Mutating a nanobody against Silvimonas DinB

The target was DinB, a putative damage-inducible protein from Silvimonas, or possibly one domain of it. Its binding site combined helices bearing histidines and arginines with strands and loops rich in aromatic residues.

The target sequence: MITPAYVQLMAQYNRWMNERMYALADELGDDLRMADRGAFFGSVHGTLDHLVRGDLNWLARFNNEALPDFGPEALVCATWPVLQARRTEVDDQIDRWAQAVSDAWLQAPFSWYSAMYDRDMHMPAWIAVSHFFNHQTHHRGQLTTLFTQLGVDPGITDLPMMPTLESAGTRR

The starting nanobody: QLQLVESGGGLVQAGGSMRLSCAASGTVSALDVGWHRQAPGKQRELVAKIEGDSTSYDDSVKGRFTISRDNTKNTVYLQMNSLKVEDTAVYYCAAVYPSDPFDAYWGQGTQVTVSS

Here is the predicted structure of the unmutated complex.
């Protein structure tokens, strides 16, 4: 079982990591971002775009809203400036959602329709939220590999090193 | 980064046959792919899917429709035989990566009209 405090912590970790990953990706330039490097989603841009798609889908489900209609386009965000702006908007949305999440909602049954399986999926909401943050970290792990292969140091990814925890947790 | 494009729809008389194609911009062998349809005023429904080498069908199309995959062309097909007026719908190709099965990708759809 996870708590609203855990959700807020992971939303902060998500933003911290995204800000760093996007800063590193910005420095690559468009050719290197778009190059297919054989990653699961092809490129640095493709992996970052998939994260935006996944986050938007899950936020809609958590808020009991219709899923976004991304259309038939290969990318949600076709250009780097659009992707950068969209990531910021989604991270703001994640933070607002995380601040509103209650313990009662996390413990409650949660369901969503899966088009591929043609059925409603069912589980406690805290398990779906755990997946949401795990999915983010999974694909950011793919990004750190891509950066390292490009000769770029991805920096510290360990959650205990997050600045807000350092100033709060290590002063005693 | 996955784009799906359906083709092959059109007008056909009842009892006829038609093959739909779903071309994928990525590697189709790494995908689970389904054909859905939406008749006027009805909800979209899954009619056939292919997961690896495994296929499954809705009871309303079993024995008449066949889903298949050609990995060399990155294309999934829906062969529709013995068509009925009730098969009239917009047919959509949908795909997921098995490792991320909750993030479906959709095509724009292709119209199939079965006339009596």
């Amino acid at each position: 079982m996870i708590t609203p405090a855990y959700v807020q912590l992971m939303a902060q970790y998500n933003r911290w990591m995204n800000e760093r990953m996007y800063a590193l990706a910005d420095e690559l330039g468009d050719d290197l971002r778009m190059a297919d490097r054989g990653a699961f989603f092809g490129s640095v841009h493709g992996t970052l775009d998939h994260l935006v798609r996944g986050d938007l889908n899950w936020l809609a489900r958590f808020n009991n809203e219709a899923l976004p209609d991304f259309g038939p386009e290969a990318l949600v965000c076709a250009t780097w400036p659009v992707l950068q702006a969209r990531r910021t908007e989604v991270d703001d949305q994640i933070d607002r959602w995380a601040q509103a999440v209650s313990d009662a909602w996390l413990q409650a049954p949660f369901s969503w329709y899966s088009a591929m399986y043609d059925r409603d999926m069912h589980m406690p909401a805290w398990i779906a939220v755990s997946h949401f943050f795990n999915h983010q970290t999974h694909h950011r792990g793919q990004l750190t590999t891509l950066f390292t292969q490009l000769g770029v140091d991805p920096g510290i990814t360990d959650l205990p090193m997050m600045p807000t925890l350092e100033s709060a947790g290590t002063r005693r | 980064q996955l784009q799906l494009v359906e083709s092959g729809g059109g007008l056909v008389q009842a009892g006829g046959s038609m093959r739909l194609s779903c071309a994928a911009s990525g590697t189709v062998s790494a995908l689970d792919v389904g054909w859905h349809r939406q008749a006027p005023g009805k909800q979209r429904e899954l009619v056939a899917k292919i997961e690896g080498d495994s296929t499954s069908y809705d009871d309303s199309v079993k024995g008449r429709f066949t889903i298949s995959r050609d990995n060399t062309k990155n294309t999934v097909y829906l062969q529709m035989n013995s068509l009925k007026v009730e098969d009239t719908a917009v047919y959509y190709c949908a795909a997921v990566y098995p490792s991320d099965p909750f993030d479906a990708y959709w095509g724009q759809g292709t119209q199939v009209t079965v006339s009596s």

Every verdict on binding here came from scoring a predicted structure, so both structures and outcomes were computed, not measured. Numbering runs sequentially along each chain, without an antibody scheme.

At the start, the nanobody leaned mostly on its third binding loop, CDR3, which stretched from the target's F40 and F41, past its histidines, to its W58 and W112. Each candidate mutated the reference, the best nanobody so far, and was compared with it.

The first candidate, F102Y, was predicted to bind better. With an added hydroxyl, this CDR3 ring still lay against target W58 and W112 and kept its backbone hydrogen bond to R61, but traded M121 for H131, perhaps a suitable neighbour for a polar tip. It became the reference.

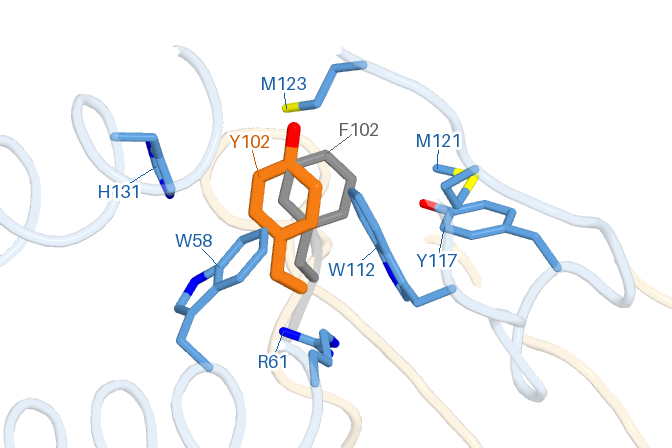
F102Y near target W58, W112, M121 and H131, with the old side chain gray, the new one orange and target residues blue. The close-ups each come from a single predicted structure, whose polar contacts are dashed; the discussion ignores those that don't recur across predictions.

With A104F, predicted binding was weaker. The CDR3 alanine had hydrogen-bonded through its backbone to target R53, whereas phenylalanine rested on A115 and M116. Nanobody D32 and P101 both lost their packing with target Y117, suggesting that the bulk disturbed the surrounding fit.

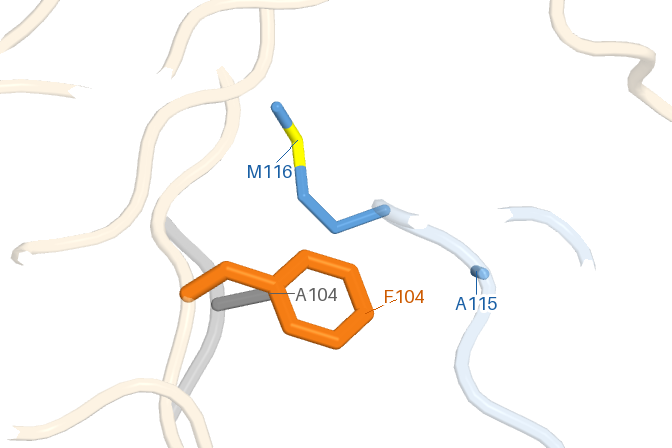
A104F beside target A115 and M116.

A94W+D100S+A104Q underperformed badly in silico. In the reference, D100 had hydrogen-bonded to target H50 and H135, and A94 had grazed target M116. The mutant could not be placed reliably, leaving no new contacts to explain the result.

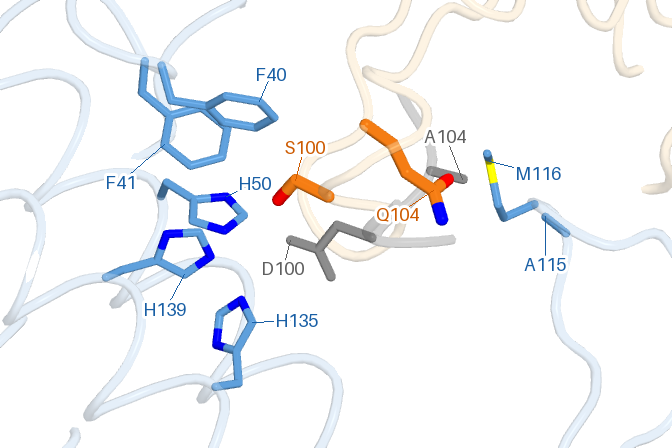
D100S and A104Q with target H50, A115, M116 and H135.

A104E strengthened the modelled interaction. Glutamate preserved the backbone bond to target R53, added hydrogen bonds to S114 and the M116 backbone, and lay against M116. Its flexible, polar side chain seemed to suit this stretch better than phenylalanine had. In the nanobody framework, H36 and W106 also gained contacts there. The reference now carried F102Y+A104E.

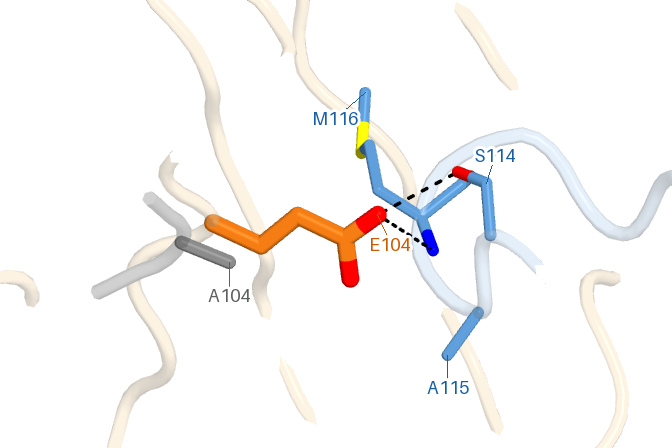
A104E alongside target S114, A115 and M116.

E104N was less likely to bind, by the model. The shorter, neutral asparagine retained the bonds to target R53 and the M116 backbone, but gave up the S114 bond and the packing against M116. Glutamate's reach or charge therefore appeared to matter.

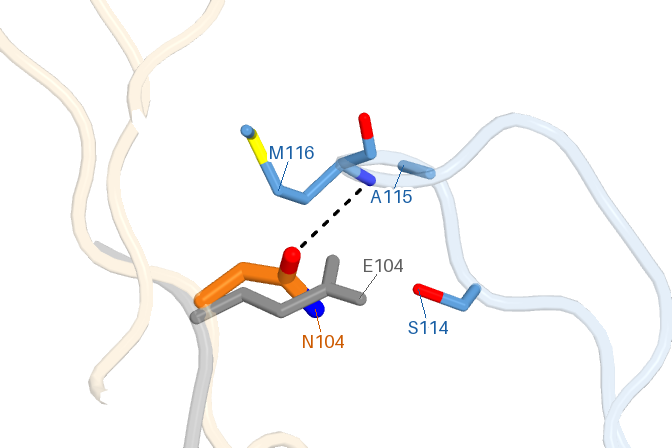
E104N next to target S114, A115 and M116.

For A95L+Y102I+Y105N, all in CDR3, predicted binding was far weaker. Isoleucine still touched target W58 and R61 but lacked tyrosine's contacts with W112, M123 and H131 and its backbone bond. N105 only brushed target R53, where a ring had rested, and L95 found no lasting partner. Removing both aromatic rings was plausibly costly, though the effects were not separated.

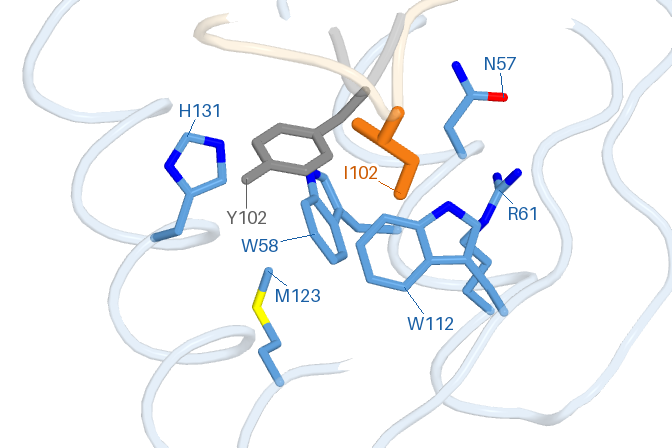
Y102I among target W58, R61, W112, M123 and H131.

A94V+Y102H+E104W was predicted to bind much worse. Histidine stayed on target W58 and W112, even hydrogen-bonding to the latter, but no longer reached M123 or H131. Tryptophan replaced glutamate's side-chain hydrogen bonds with packing against target L67, S114 and A115, while valine made no consistent contact. The new packing may have been a poor exchange, but no single mutation could be blamed.

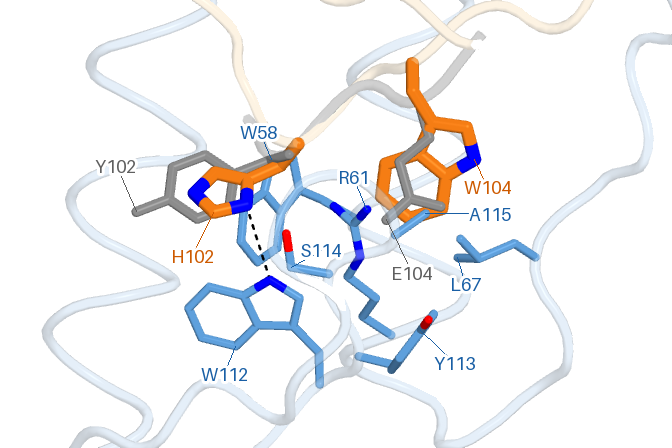
Y102H and E104W with target W58, L67, W112, S114 and A115.

A30K+D100E+Y102F outperformed the reference in silico. D100 had been only skimming target H50 and H135; glutamate, one carbon longer, hydrogen-bonded to both and to H139. The restored phenylalanine nestled among target W58, W112, S114, Y117 and M121, while position 30, in CDR1, had no stable contact before or after. Better reach to the histidines was an attractive explanation, particularly since tyrosine had earlier beaten phenylalanine, but no variant isolated it. All three mutations passed into the reference, alongside E104.

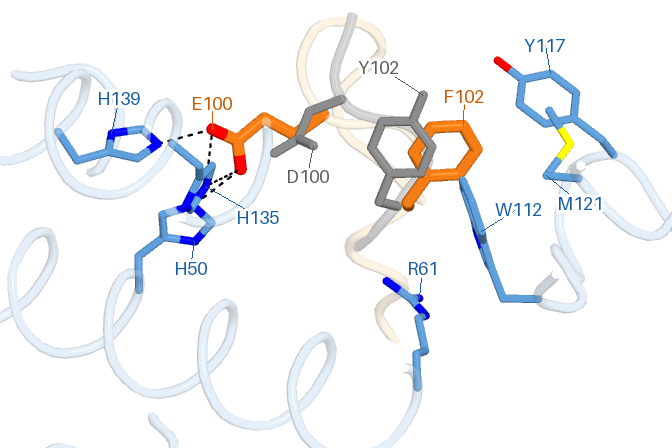
D100E and Y102F with target H50, H135, H139, W112, Y117 and M121.

Y105Q weakened the modelled interaction. Glutamine lay against target R53 just as tyrosine had, so the contacts did not explain the drop. A flat ring may simply offer arginine a better surface.

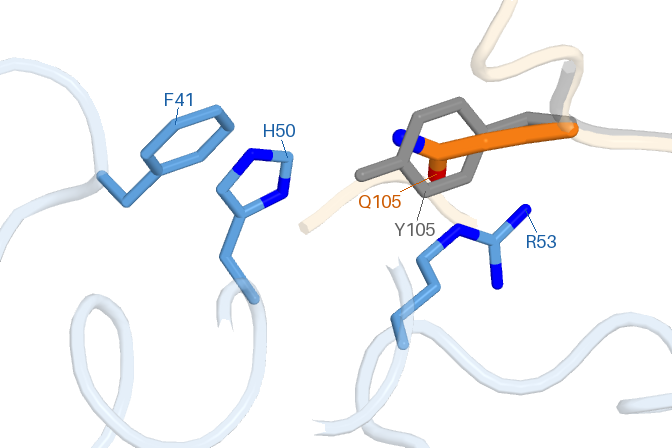
Y105Q near target F41, H50 and R53.

K49M+A95E+S99M was predicted to bind worse. In CDR2, lysine had touched target M116 and hydrogen-bonded to its backbone; methionine, lacking the amino group, did neither. M99 settled against target F40, and E95, like the alanine before it, hardly met target M116. The whole nanobody also shifted, making the cause hard to locate.

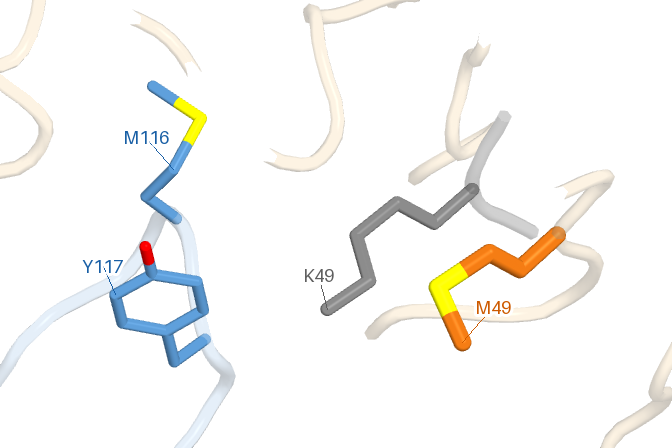
K49M beside target M116 and Y117.

By the model, P101V+F102M+E104S was far less likely to bind. Valine kept proline's contact with target Y117. Methionine held on to target W58 and W112 but lost S114, Y117 and M121, and serine dropped the hydrogen bond and packing that glutamate now made with target A115. Together, they apparently loosened CDR3's hold on that segment.

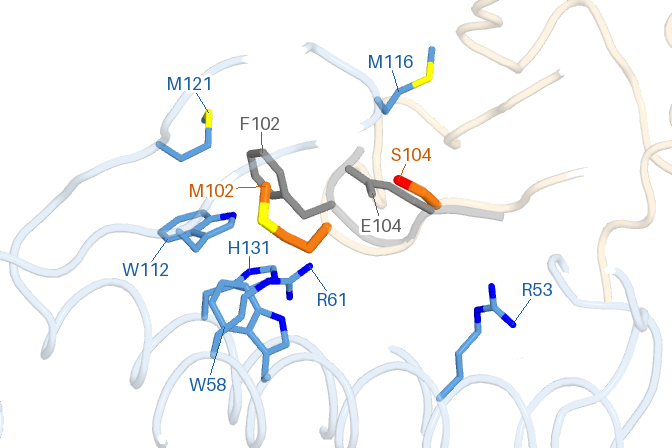
F102M and E104S with target R53, W58, W112 and M121.

Predicted binding fell with Y105D. Aspartate formed a salt bridge with target R53 in place of tyrosine's packing, but nanobody F102 lost contact with target W58, and nanobody D103 lost its hydrogen bond to target H50. As with glutamine, the ring seemed to be missed, even with a complementary charge on offer.

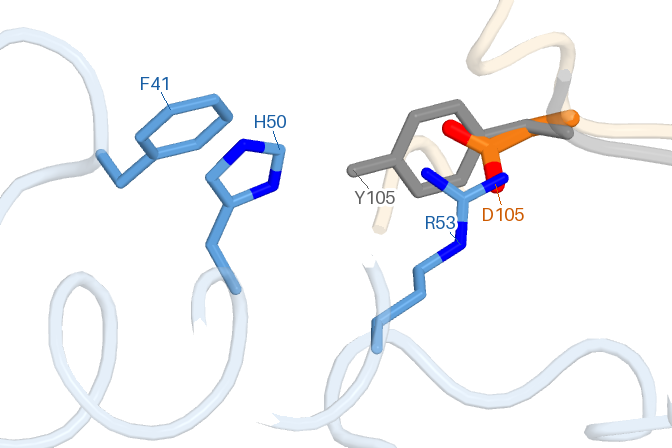
Y105D close to target F41, H50 and R53.

F102L underperformed in silico. Leucine maintained contact with target W58 and W112 and picked up H131, but let go of S114, Y117 and M121. This single mutation suggested that hydrophobicity alone was insufficient, and that a broad aromatic face fitted better.

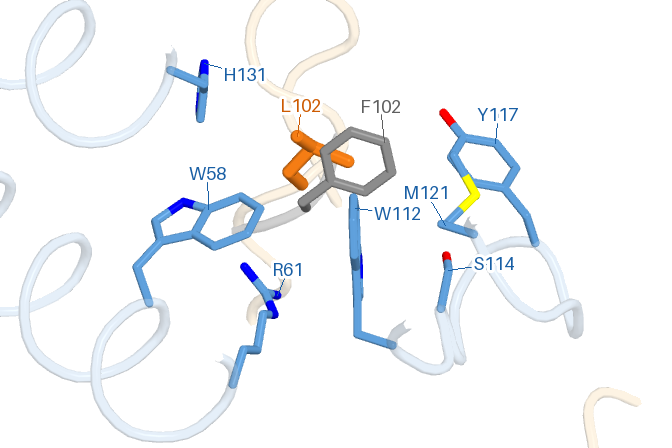
F102L among target W58, W112, S114, Y117, M121 and H131.

The modelled interaction became much weaker with E51Y+E100V+P101K. Valine touched target F40 but could not reproduce glutamate's hydrogen bonds to H50, H135 and H139. Lysine still leaned on target Y117, while position 51, in CDR2, lost its faint contact with that residue. The missing histidine bonds were the likeliest cause, although E100V was not tested alone.

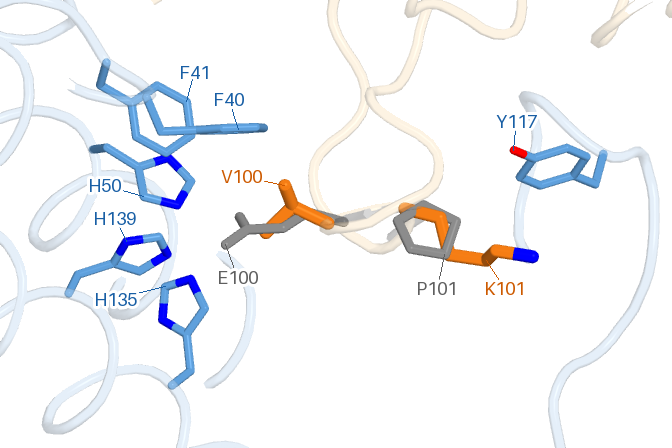
E100V and P101K with target F40, H50, Y117, H135 and H139.

V33I+Y97N+P101K left predicted binding about the same. Asparagine surrendered tyrosine's packing against target F40 and F41, lysine preserved contact with Y117, and position 33, in CDR1, still only grazed target M116. Nanobody D32 gained contacts with target Y117, possibly offsetting the losses. The reference was retained.

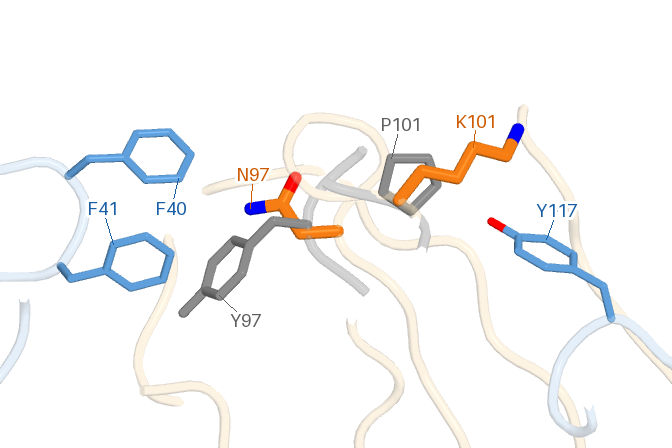
Y97N and P101K near target F40, F41 and Y117.

Y97M performed on a par with the reference in silico and was not adopted. Methionine kept contact with target F41 but not F40, again suggesting that this CDR3 position could do without a ring.

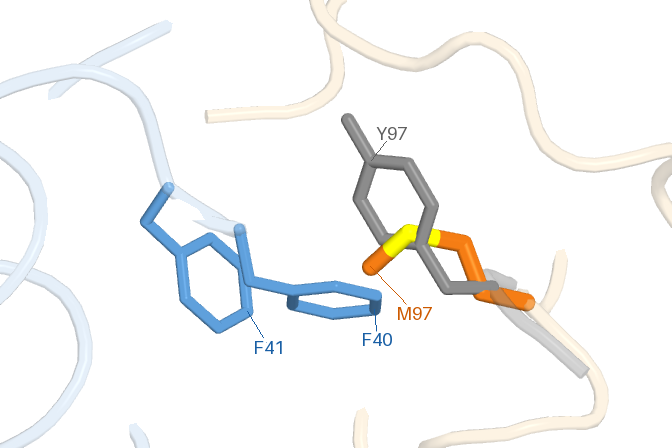
Y97M beside target F40 and F41.

The best design overall was thus A30K+D100E+A104E, with position 102 back at its original phenylalanine. It was predicted to bind far better than the starting nanobody, and its interface was modelled with confidence.

Its sequence: QLQLVESGGGLVQAGGSMRLSCAASGTVSKLDVGWHRQAPGKQRELVAKIEGDSTSYDDSVKGRFTISRDNTKNTVYLQMNSLKVEDTAVYYCAAVYPSEPFDEYWGQGTQVTVSS

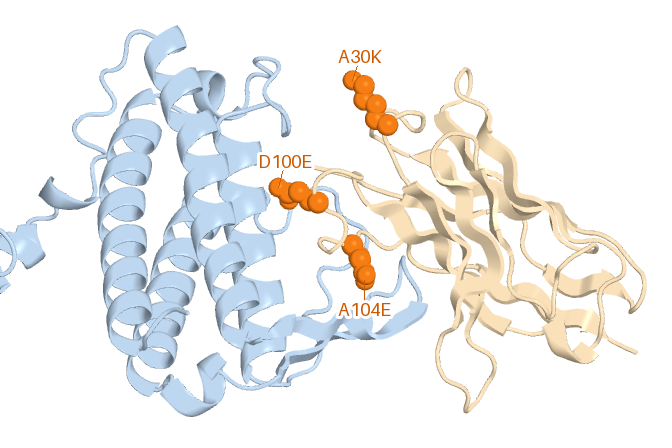
The final complex, with the target pale blue, the nanobody pale orange and side chains that differ from the start as orange spheres.

Against this target, the predictions favored a CDR3 combining long acidic side chains with aromatic rings. They preferred glutamate at nanobody position 100, reaching target H50, H135 and H139, although that evidence came from combined mutations, and glutamate at 104, hydrogen-bonding along target S114 to M116. They favored phenylalanine or tyrosine at 102, against target W58 and W112, and tyrosine at 105, against target R53. Nanobody D103, never mutated, supplied a salt bridge to target R53, and nanobody K49 held the backbone of target M116. Nanobody positions 97 and 101 looked more forgiving. The changes to avoid, by the model, were aliphatic replacements at 102, polar or acidic substitutes for the ring at 105, bulky rings or short neutral side chains at 104, and probably any loss of the acid at 100.